Interviewer: The target is a STAS/SEC14 domain-containing protein from Flavobacteriaceae, and the starting design is a 75-residue minibinder.

Target sequence: MTSVKHTEYYSQILKELNYPFGDIYIFKGFVVSEIKQGVTVSWKKHAKHFVQDIAYYLGTDGKDVVYISNRIHSYSVKAVDWLQFFKSDYGMKAYAVVSDSPMGKMNVMVENLFFDNKIKSFNSLYDAINWAKKDLEKVA

Starting binder: MEERERLKNELVELLRQLNGGPDIEIYPGDDYIIFEEYDSNNNVYPSVIEFDSVEDLKELIDFLKKKLAKLKEEN

In silico complex, binder last:
């Protein structure tokens, strides 16, 4: 698994957000998250902060932004905290997970319970970014 | 205590209706539910639903009931 910062897409990054728990890379229309090994991502401790910072940087509520979770390290998401995100004023256009292992895809099935659309799974970051860029080219 | 167990059973039943099938196993614990999906090669994809309180259970159940009702209307 390769970090987005070691790819050809590095030059397209608009903003990099660095936290003790991981890094968020903001692109035009999509973001890539790379959470550190062993973190359990929760709404209150983690996601609320970077969701707010992304929305502030972009000047939006995030509903037109595709989120890509590039799971280069083993971490988990507190699935029940998705309720807190959906109760918030923030949103996302689509959500993708990138991993080449069952461990990196842990909790995707539970996370799918909270989405109207299925979470997209990719084995390759390049495929996820291409999908995100193609999705952004569609006029709503 | 009885309310917590009743809500856990209700949550398990909702999960079965939303994602049940021969390839899905659900194992309730004290403060969690383990939800396992098997693929055609018998690889296991575990998920864990954690809850701290009866209030968490009620919120999850309310959400999943609305989701299930929406799916039934679309069919």

How does the binder sit?

Designer: The calculation cannot place it reliably on the target. All the structures and outcomes we discuss are computed predictions, plausible but untested by experiment.

Interviewer: Round 1 changes the binder's Ile24 to Phe in strand 1 and Lys67 to Ile in helix 2. What happens?

Designer: The pair ranks worse. Neither version settles into a dependable position, so contacts cannot explain why. The starting design remains the parent, the best so far, on which new mutations are made.

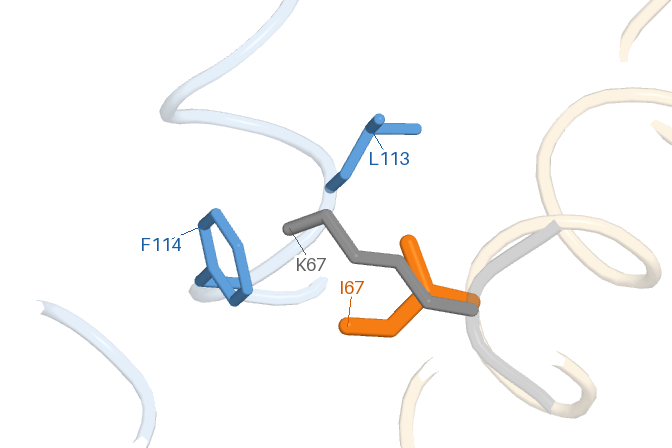
Lys67 to Ile near target Leu113 and Phe114, with the old binder overlaid on the new pose, the old side chain gray, the new orange and target residues blue. In every panel, a dashed line is a polar contact in that particular model; the text counts only contacts that most of the models share.

Interviewer: What about Asn19 to Leu, in helix 1?

Designer: It ranks far better and becomes the parent. The binder now has a defined position, with Leu19 against the target's Val110 and Leu113. These hydrophobic residues lie a helical turn apart, and probably suit leucine better than a polar amide, which is costly to bury without hydrogen-bond partners.

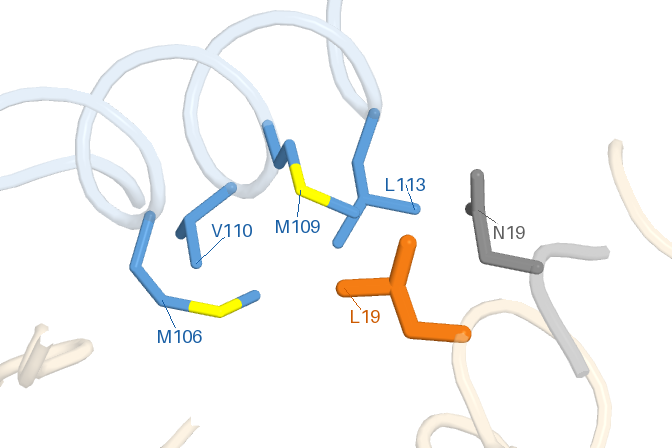
Asn19 to Leu beside target Met106, Met109, Val110 and Leu113.

Interviewer: Round 3 pairs Leu18 to Ile in helix 1 with Phe63 to His in helix 2.

Designer: They are predicted to be harmless but bring no gain, so the parent stays. Ile18 sits more snugly against the target's Leu113. His63 keeps phenylalanine's contacts with target Leu83 and Phe114 and adds a hydrogen bond to the Leu113 backbone. Losses may offset this: binder Lys67 gives up its own bond to that backbone, and binder Asp52 its salt bridge with target Lys78.

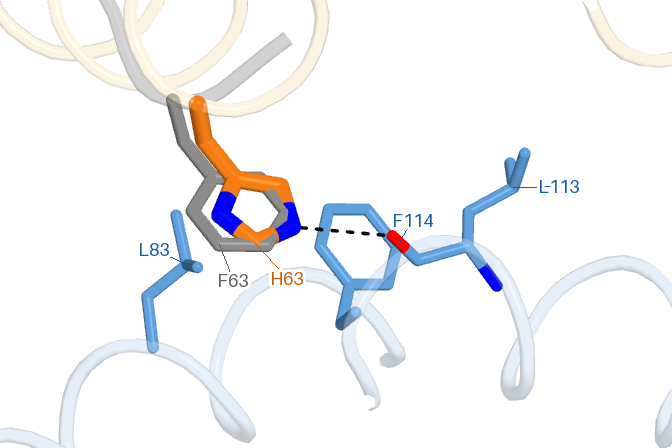
Phe63 to His with target Leu83, Leu113 and Phe114.

Interviewer: And Phe63 to His with Phe35 to Leu in strand 2 and Ser40 to Lys in a loop?

Designer: That combination is disfavored by the calculation. Phe35 covers the target's Met106 and Val110, while the smaller leucine reaches only Met106. His63 again bonds to the target's Leu113 backbone as binder Lys67 lets go, and position 40 makes no lasting contact either way. Reduced hydrophobic coverage may contribute, but no mutation is isolated.

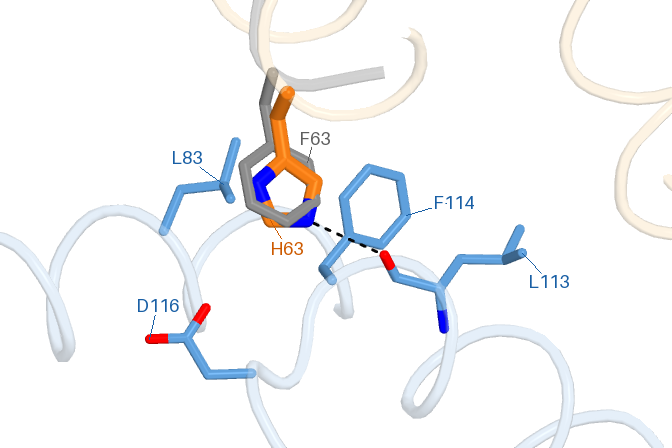
Phe63 to His among target Leu83, Leu113, Phe114 and Asp116.

Interviewer: How does Pro46 to Asn, in strand 3, fare?

Designer: It is predicted to be tolerated, ranking about level, and is not kept. Proline rests on the target's Met103, whereas asparagine only grazes Met103, Met106 and Asn107. That proline contact seems dispensable.

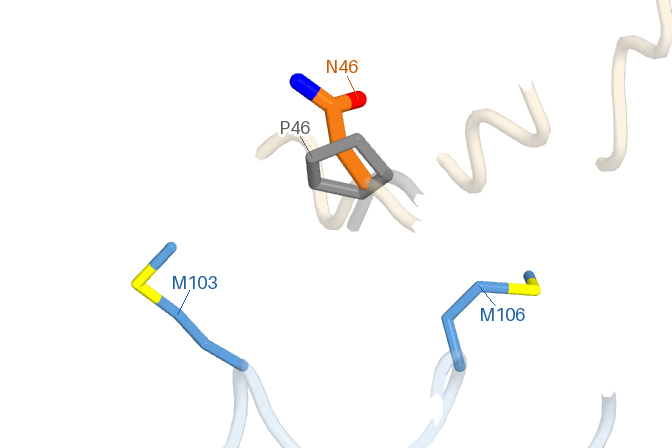
Pro46 to Asn near target Met103 and Met106.

Interviewer: Round 6 is Phe63 to Leu alone.

Designer: It ranks far worse. Leucine still meets the target's Leu83 and Phe114, and binder Ser47 loses its packing against target Asn107, which hardly explains so large a drop. My inference is that a flat ring fits here better than a branched side chain.

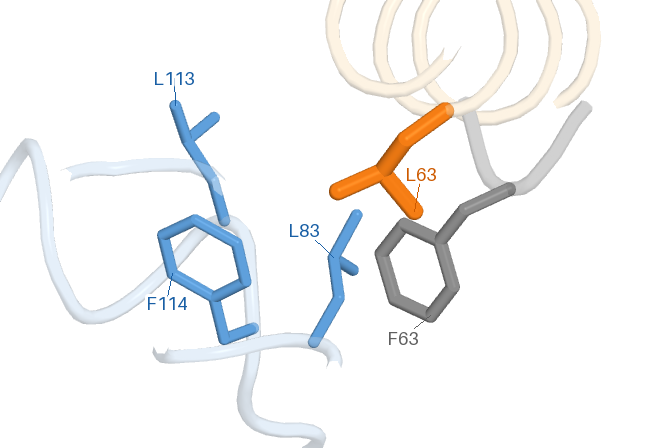
Phe63 to Leu with target Leu83, Leu113 and Phe114.

Interviewer: What of Phe51 to His in a loop, with Phe63 to His and Lys67 to Arg?

Designer: Together they rank worse. His63 bonds to the target's Leu113 backbone, and Arg67 bonds to both Asn112 and Leu113, where lysine reaches only the latter. Position 51 has no persistent target contact before or after. The contacts do not account for the decline, and extra hydrogen bonds evidently guarantee nothing.

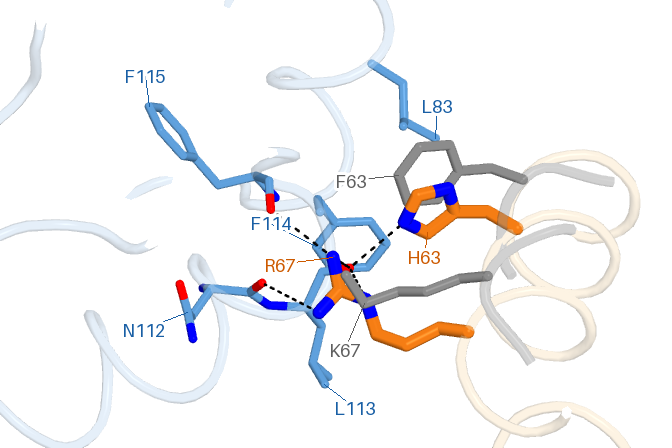
Lys67 to Arg and Phe63 to His with target Leu83, Asn112, Leu113, Phe114 and Phe115.

Interviewer: Round 8 combines Leu18 to Ile with Tyr45 to Trp and Ile49 to Val, both in strand 3.

Designer: The set is predicted to be damaging. Position 18 still only brushes the target's Leu113. Trp45 gives up tyrosine's contact with target Pro102 and merely skims Met106, while the shorter Val49 keeps target Val110 but loses Phe114. Looser packing along this strand is a plausible cause.

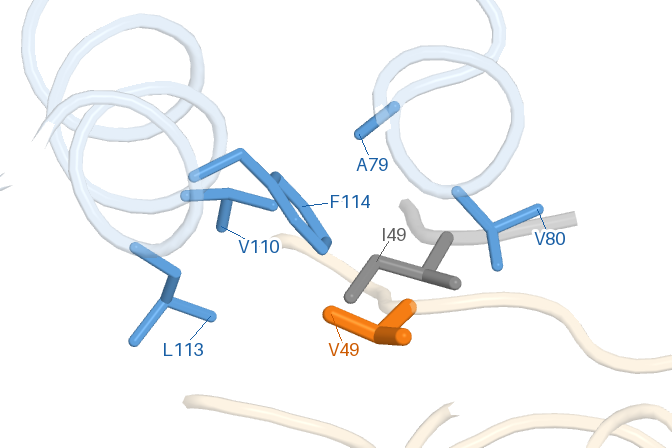
Ile49 to Val near target Val80, Val110, Leu113 and Phe114.

Interviewer: And Ile24 to Val with Phe35 to Ser?

Designer: The calculation disfavors them. Val24 loses a faint contact with the target's Met109. Where phenylalanine lies against target Met106 and Val110, serine scarcely reaches Met109 and Val110. Both side chains shrink and one turns polar, probably leaving this hydrophobic surface less covered.

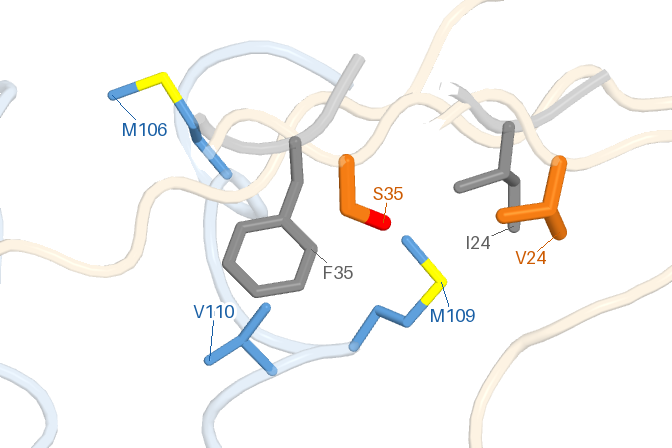
Phe35 to Ser and Ile24 to Val with target Met106, Met109 and Val110.

Interviewer: Round 10 brings Leu18 to Ala, Phe35 to Leu and, in strand 3, Glu50 to Asp.

Designer: This ranks worse than the parent. Positions 18 and 50 remain marginal contacts, but Leu35 moves from the target's Met106 and Val110 to Met109. Binder Ser47 loses its hydrogen bond to target Asn107, and binder Ile49 leaves target Phe114. The sheet appears to shift, though no single mutation can be blamed.

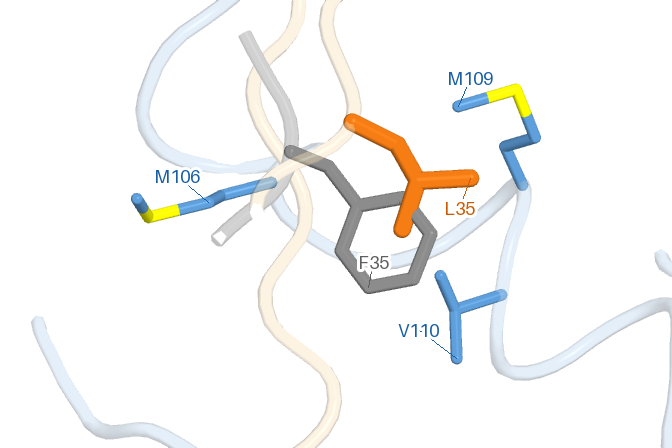
Phe35 to Leu beside target Met106, Met109 and Val110.

Interviewer: What about Phe35 to Leu with Asp56 to Glu, in helix 2?

Designer: The pair is predicted to be advantageous, and both join Leu19 in the new parent. Here Leu35 retains the target's Met106 and Val110. Aspartate hardly reaches target Lys78, but the longer glutamate forms a salt bridge with it, despite approaching the negative Asp81. That bridge may help, although its effect is not separated from the leucine's.

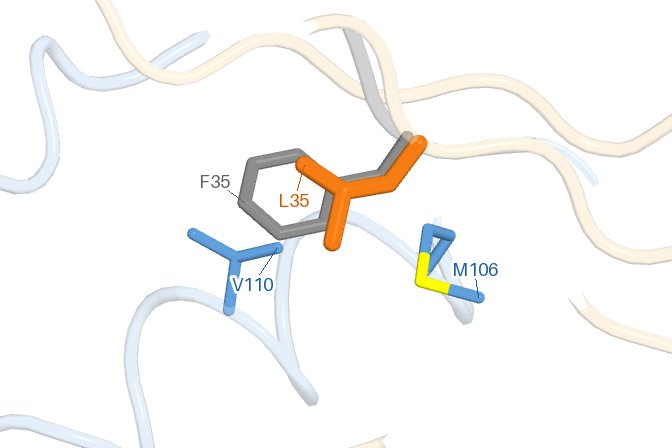
Phe35 to Leu with target Met106 and Val110.

Interviewer: Round 12 has Tyr45 to Glu, Ile49 to Tyr and, in helix 2, Glu59 to Met.

Designer: It ranks far worse, and the binder can no longer be placed reliably. In the parent, Tyr45 lies on the target's Pro102 and Met103, Ile49 on its Val110, and Glu59 touches its Leu83 while pairing with Lys87. Adding charge and bulk at hydrophobic contacts could hurt, as could removing that salt bridge.

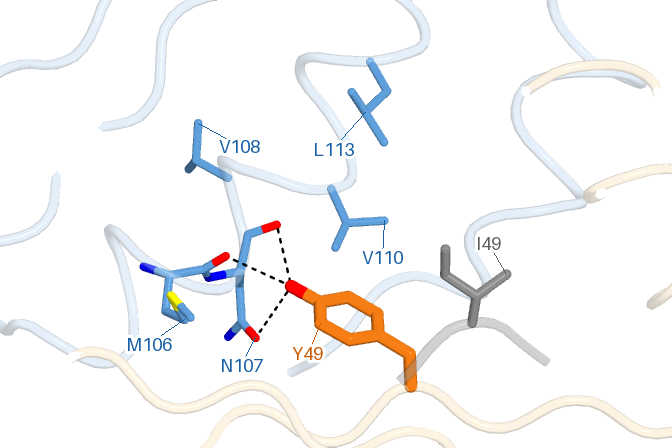
Ile49 to Tyr near target Met106, Asn107, Val110 and Leu113.

Interviewer: How do Pro46 to Glu and Glu56 to Trp do?

Designer: They are predicted to be very harmful. Trp56 gains contact with the target's Val80 and Leu83 but cannot pair with Lys78. Glu46 loses proline's contact with target Met103, and binder Glu37 loses its salt bridge to target Lys105. The new packing apparently fails to compensate.

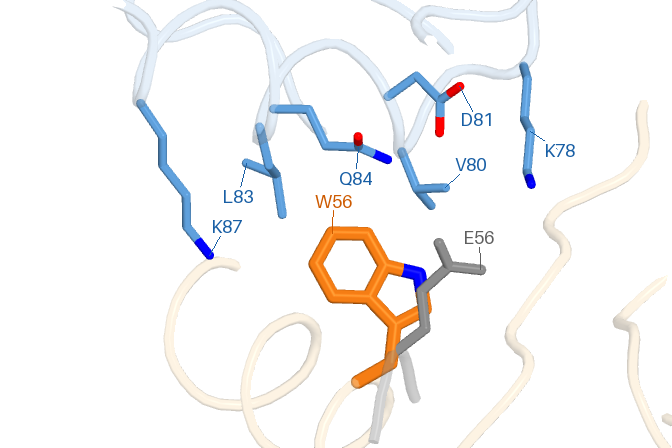
Glu56 to Trp among target Lys78, Val80, Asp81 and Leu83.

Interviewer: Round 14 pairs Glu37 to Asn, in strand 2, with Phe63 to His.

Designer: The calculation strongly disfavors this. Short, neutral Asn37 keeps the target's Met106 but loses both packing and charge pairing with Lys105. His63 adds its usual backbone bond. Since histidine is tolerated in round 3, I suspect the lost salt bridge, without proof.

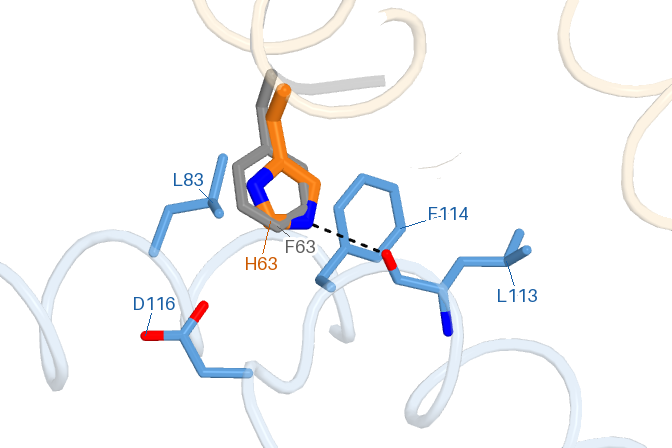
Phe63 to His beside target Leu83, Leu113, Phe114 and Asp116.

Interviewer: And Leu19 to Asn, with Leu60 to Val in helix 2?

Designer: The result ranks far worse. Asn19 still meets the target's Leu113, and Val60 its Val80 and Phe114. However, binder Leu35 leaves target Met106 and Val110, and binder Glu37 loses its bridge to target Lys105. This fits round 2's preference for a hydrophobic residue at 19, though the smaller valine may contribute.

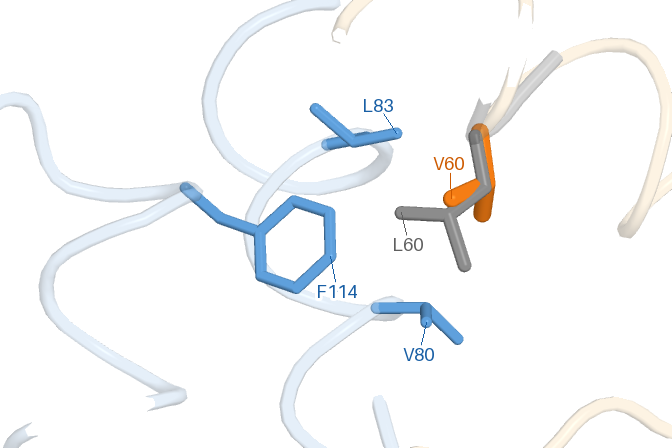
Leu60 to Val with target Val80, Leu83 and Phe114.

Interviewer: Round 16 is Phe63 to Tyr alone.

Designer: It is predicted to be severely damaging. Tyrosine keeps the target's Leu83 and Phe114 and adds hydrogen bonds to the backbone of Leu113 and Phe114, so the contacts offer no explanation. Perhaps the hydroxyl makes the side chain too long, or is costly to take out of water.

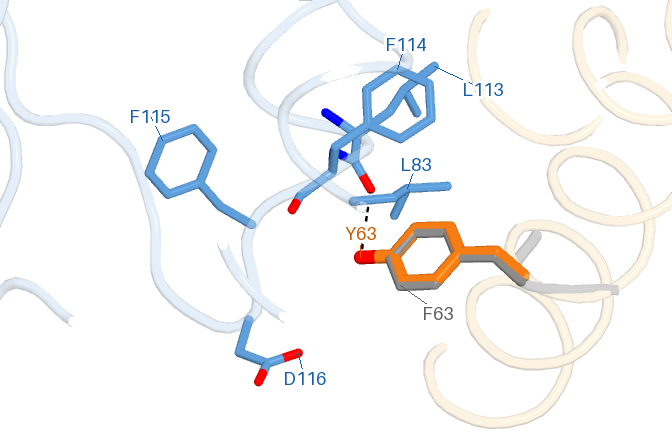
Phe63 to Tyr among target Leu83, Leu113, Phe114, Phe115 and Asp116.

Interviewer: What happens with Glu56 to Arg and Lys67 to Tyr?

Designer: They rank far worse. Arg56 pairs with the target's Asp81 instead of Lys78, also contacting Val80 and Gln84. Tyr67 lies against target Leu113 and Asp116 but loses lysine's bonds to the Leu113 and Phe115 backbone. The replacement contacts seem poor substitutes, though either mutation could be responsible.

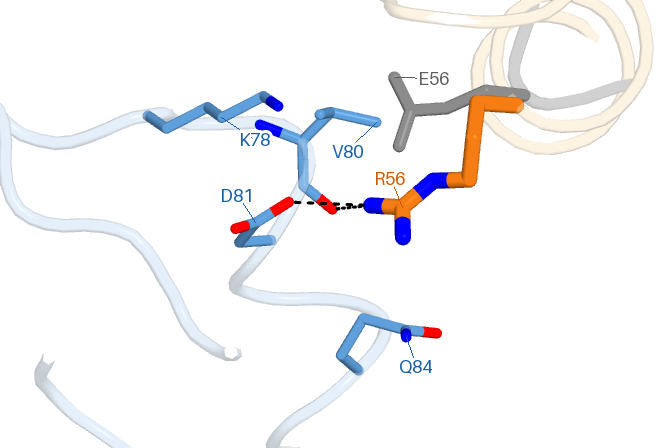
Glu56 to Arg with target Lys78, Val80, Asp81 and Gln84.

Interviewer: Round 18 combines Leu19 to Ile, Ser47 to Ala in strand 3, and Phe63 to His.

Designer: These are predicted to be helpful, and all three enter the parent. Ile19 keeps the target's Leu113 and adds Met109. Ala47 stays against target Met106 and Asn107 without serine's hydrogen bond. His63 preserves the ring contacts and replaces binder Lys67 in bonding to the target's Leu113 backbone, while binder Lys70 gains a salt bridge with target Asp116. Better hydrophobic fit may matter, but the credit belongs to the combination.

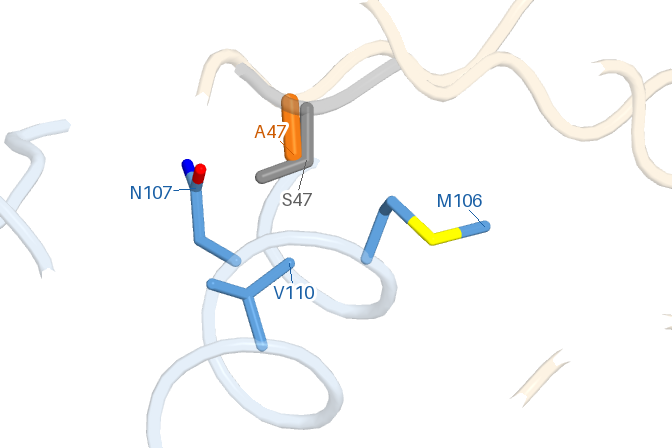
Ser47 to Ala beside target Met106, Asn107 and Val110.

Interviewer: And Glu36 to Arg, in strand 2, with Pro46 to Ile?

Designer: That pair is heavily disfavored, so the parent stands. Arg36 loses a glancing contact with the target's Met106, and position 46 still only skims Met106 and Asn107. Elsewhere, binder Ile24 leaves target Met106 and binder Leu35 leaves target Val110. The mutations may disturb the sheet, as their own contacts explain little.

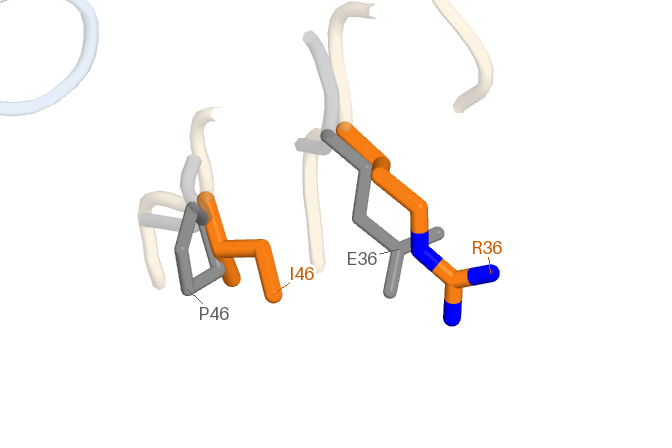
Pro46 to Ile and Glu36 to Arg, with no target residue near enough to draw.

Interviewer: Which design is best overall?

Designer: The one from round 18, which ranks far better than the start and has a confidently predicted interface. It carries Asn19 to Ile, Phe35 to Leu, Ser47 to Ala, Asp56 to Glu and Phe63 to His.

Final binder: MEERERLKNELVELLRQLIGGPDIEIYPGDDYIILEEYDSNNNVYPAVIEFDSVEELKELIDHLKKKLAKLKEEN

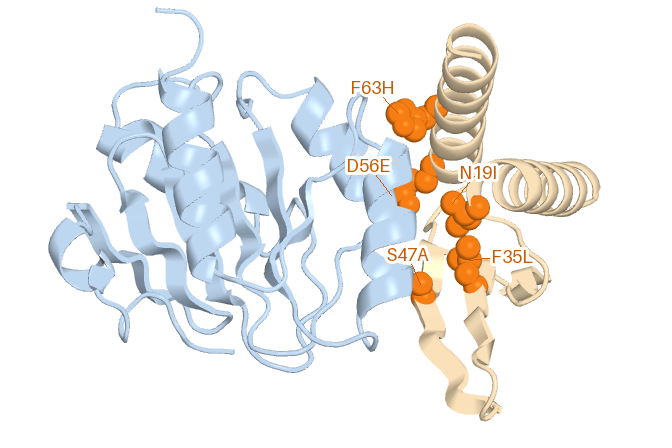
The whole final complex, target pale blue and binder pale orange, with side chains that differ from the start as orange spheres.

Interviewer: So what does this target want from a binder?

Designer: The predictions favor hydrophobic cover for the target helix running through Met106, Met109, Val110, Leu113 and Phe114. The clearest evidence is at binder position 19, where leucine or isoleucine suits. The binder's Leu18, Ile24, Leu35, Ala47, Ile49, Leu60 and Leu64 complete that surface, with Tyr45 over target Pro102 and Met103. At binder position 63 they favor a compact ring: phenylalanine or, in some combinations, histidine.

Around that patch, they favor complementary charges: binder Glu37 facing target Lys105, Asp52 and Glu56 facing its Lys78, Glu59 facing its Lys87, and Lys70 facing its Asp116, with binder Lys67 bonding to the target backbone.

They disfavor asparagine at 19 and leucine or tyrosine at 63. Less certainly, because the mutations come in groups, they disfavor a small polar residue at 35, replacing Tyr45 or Ile49, and giving up the acidic side chains at 37, 56 and 59, even in exchange for new packing or hydrogen bonds.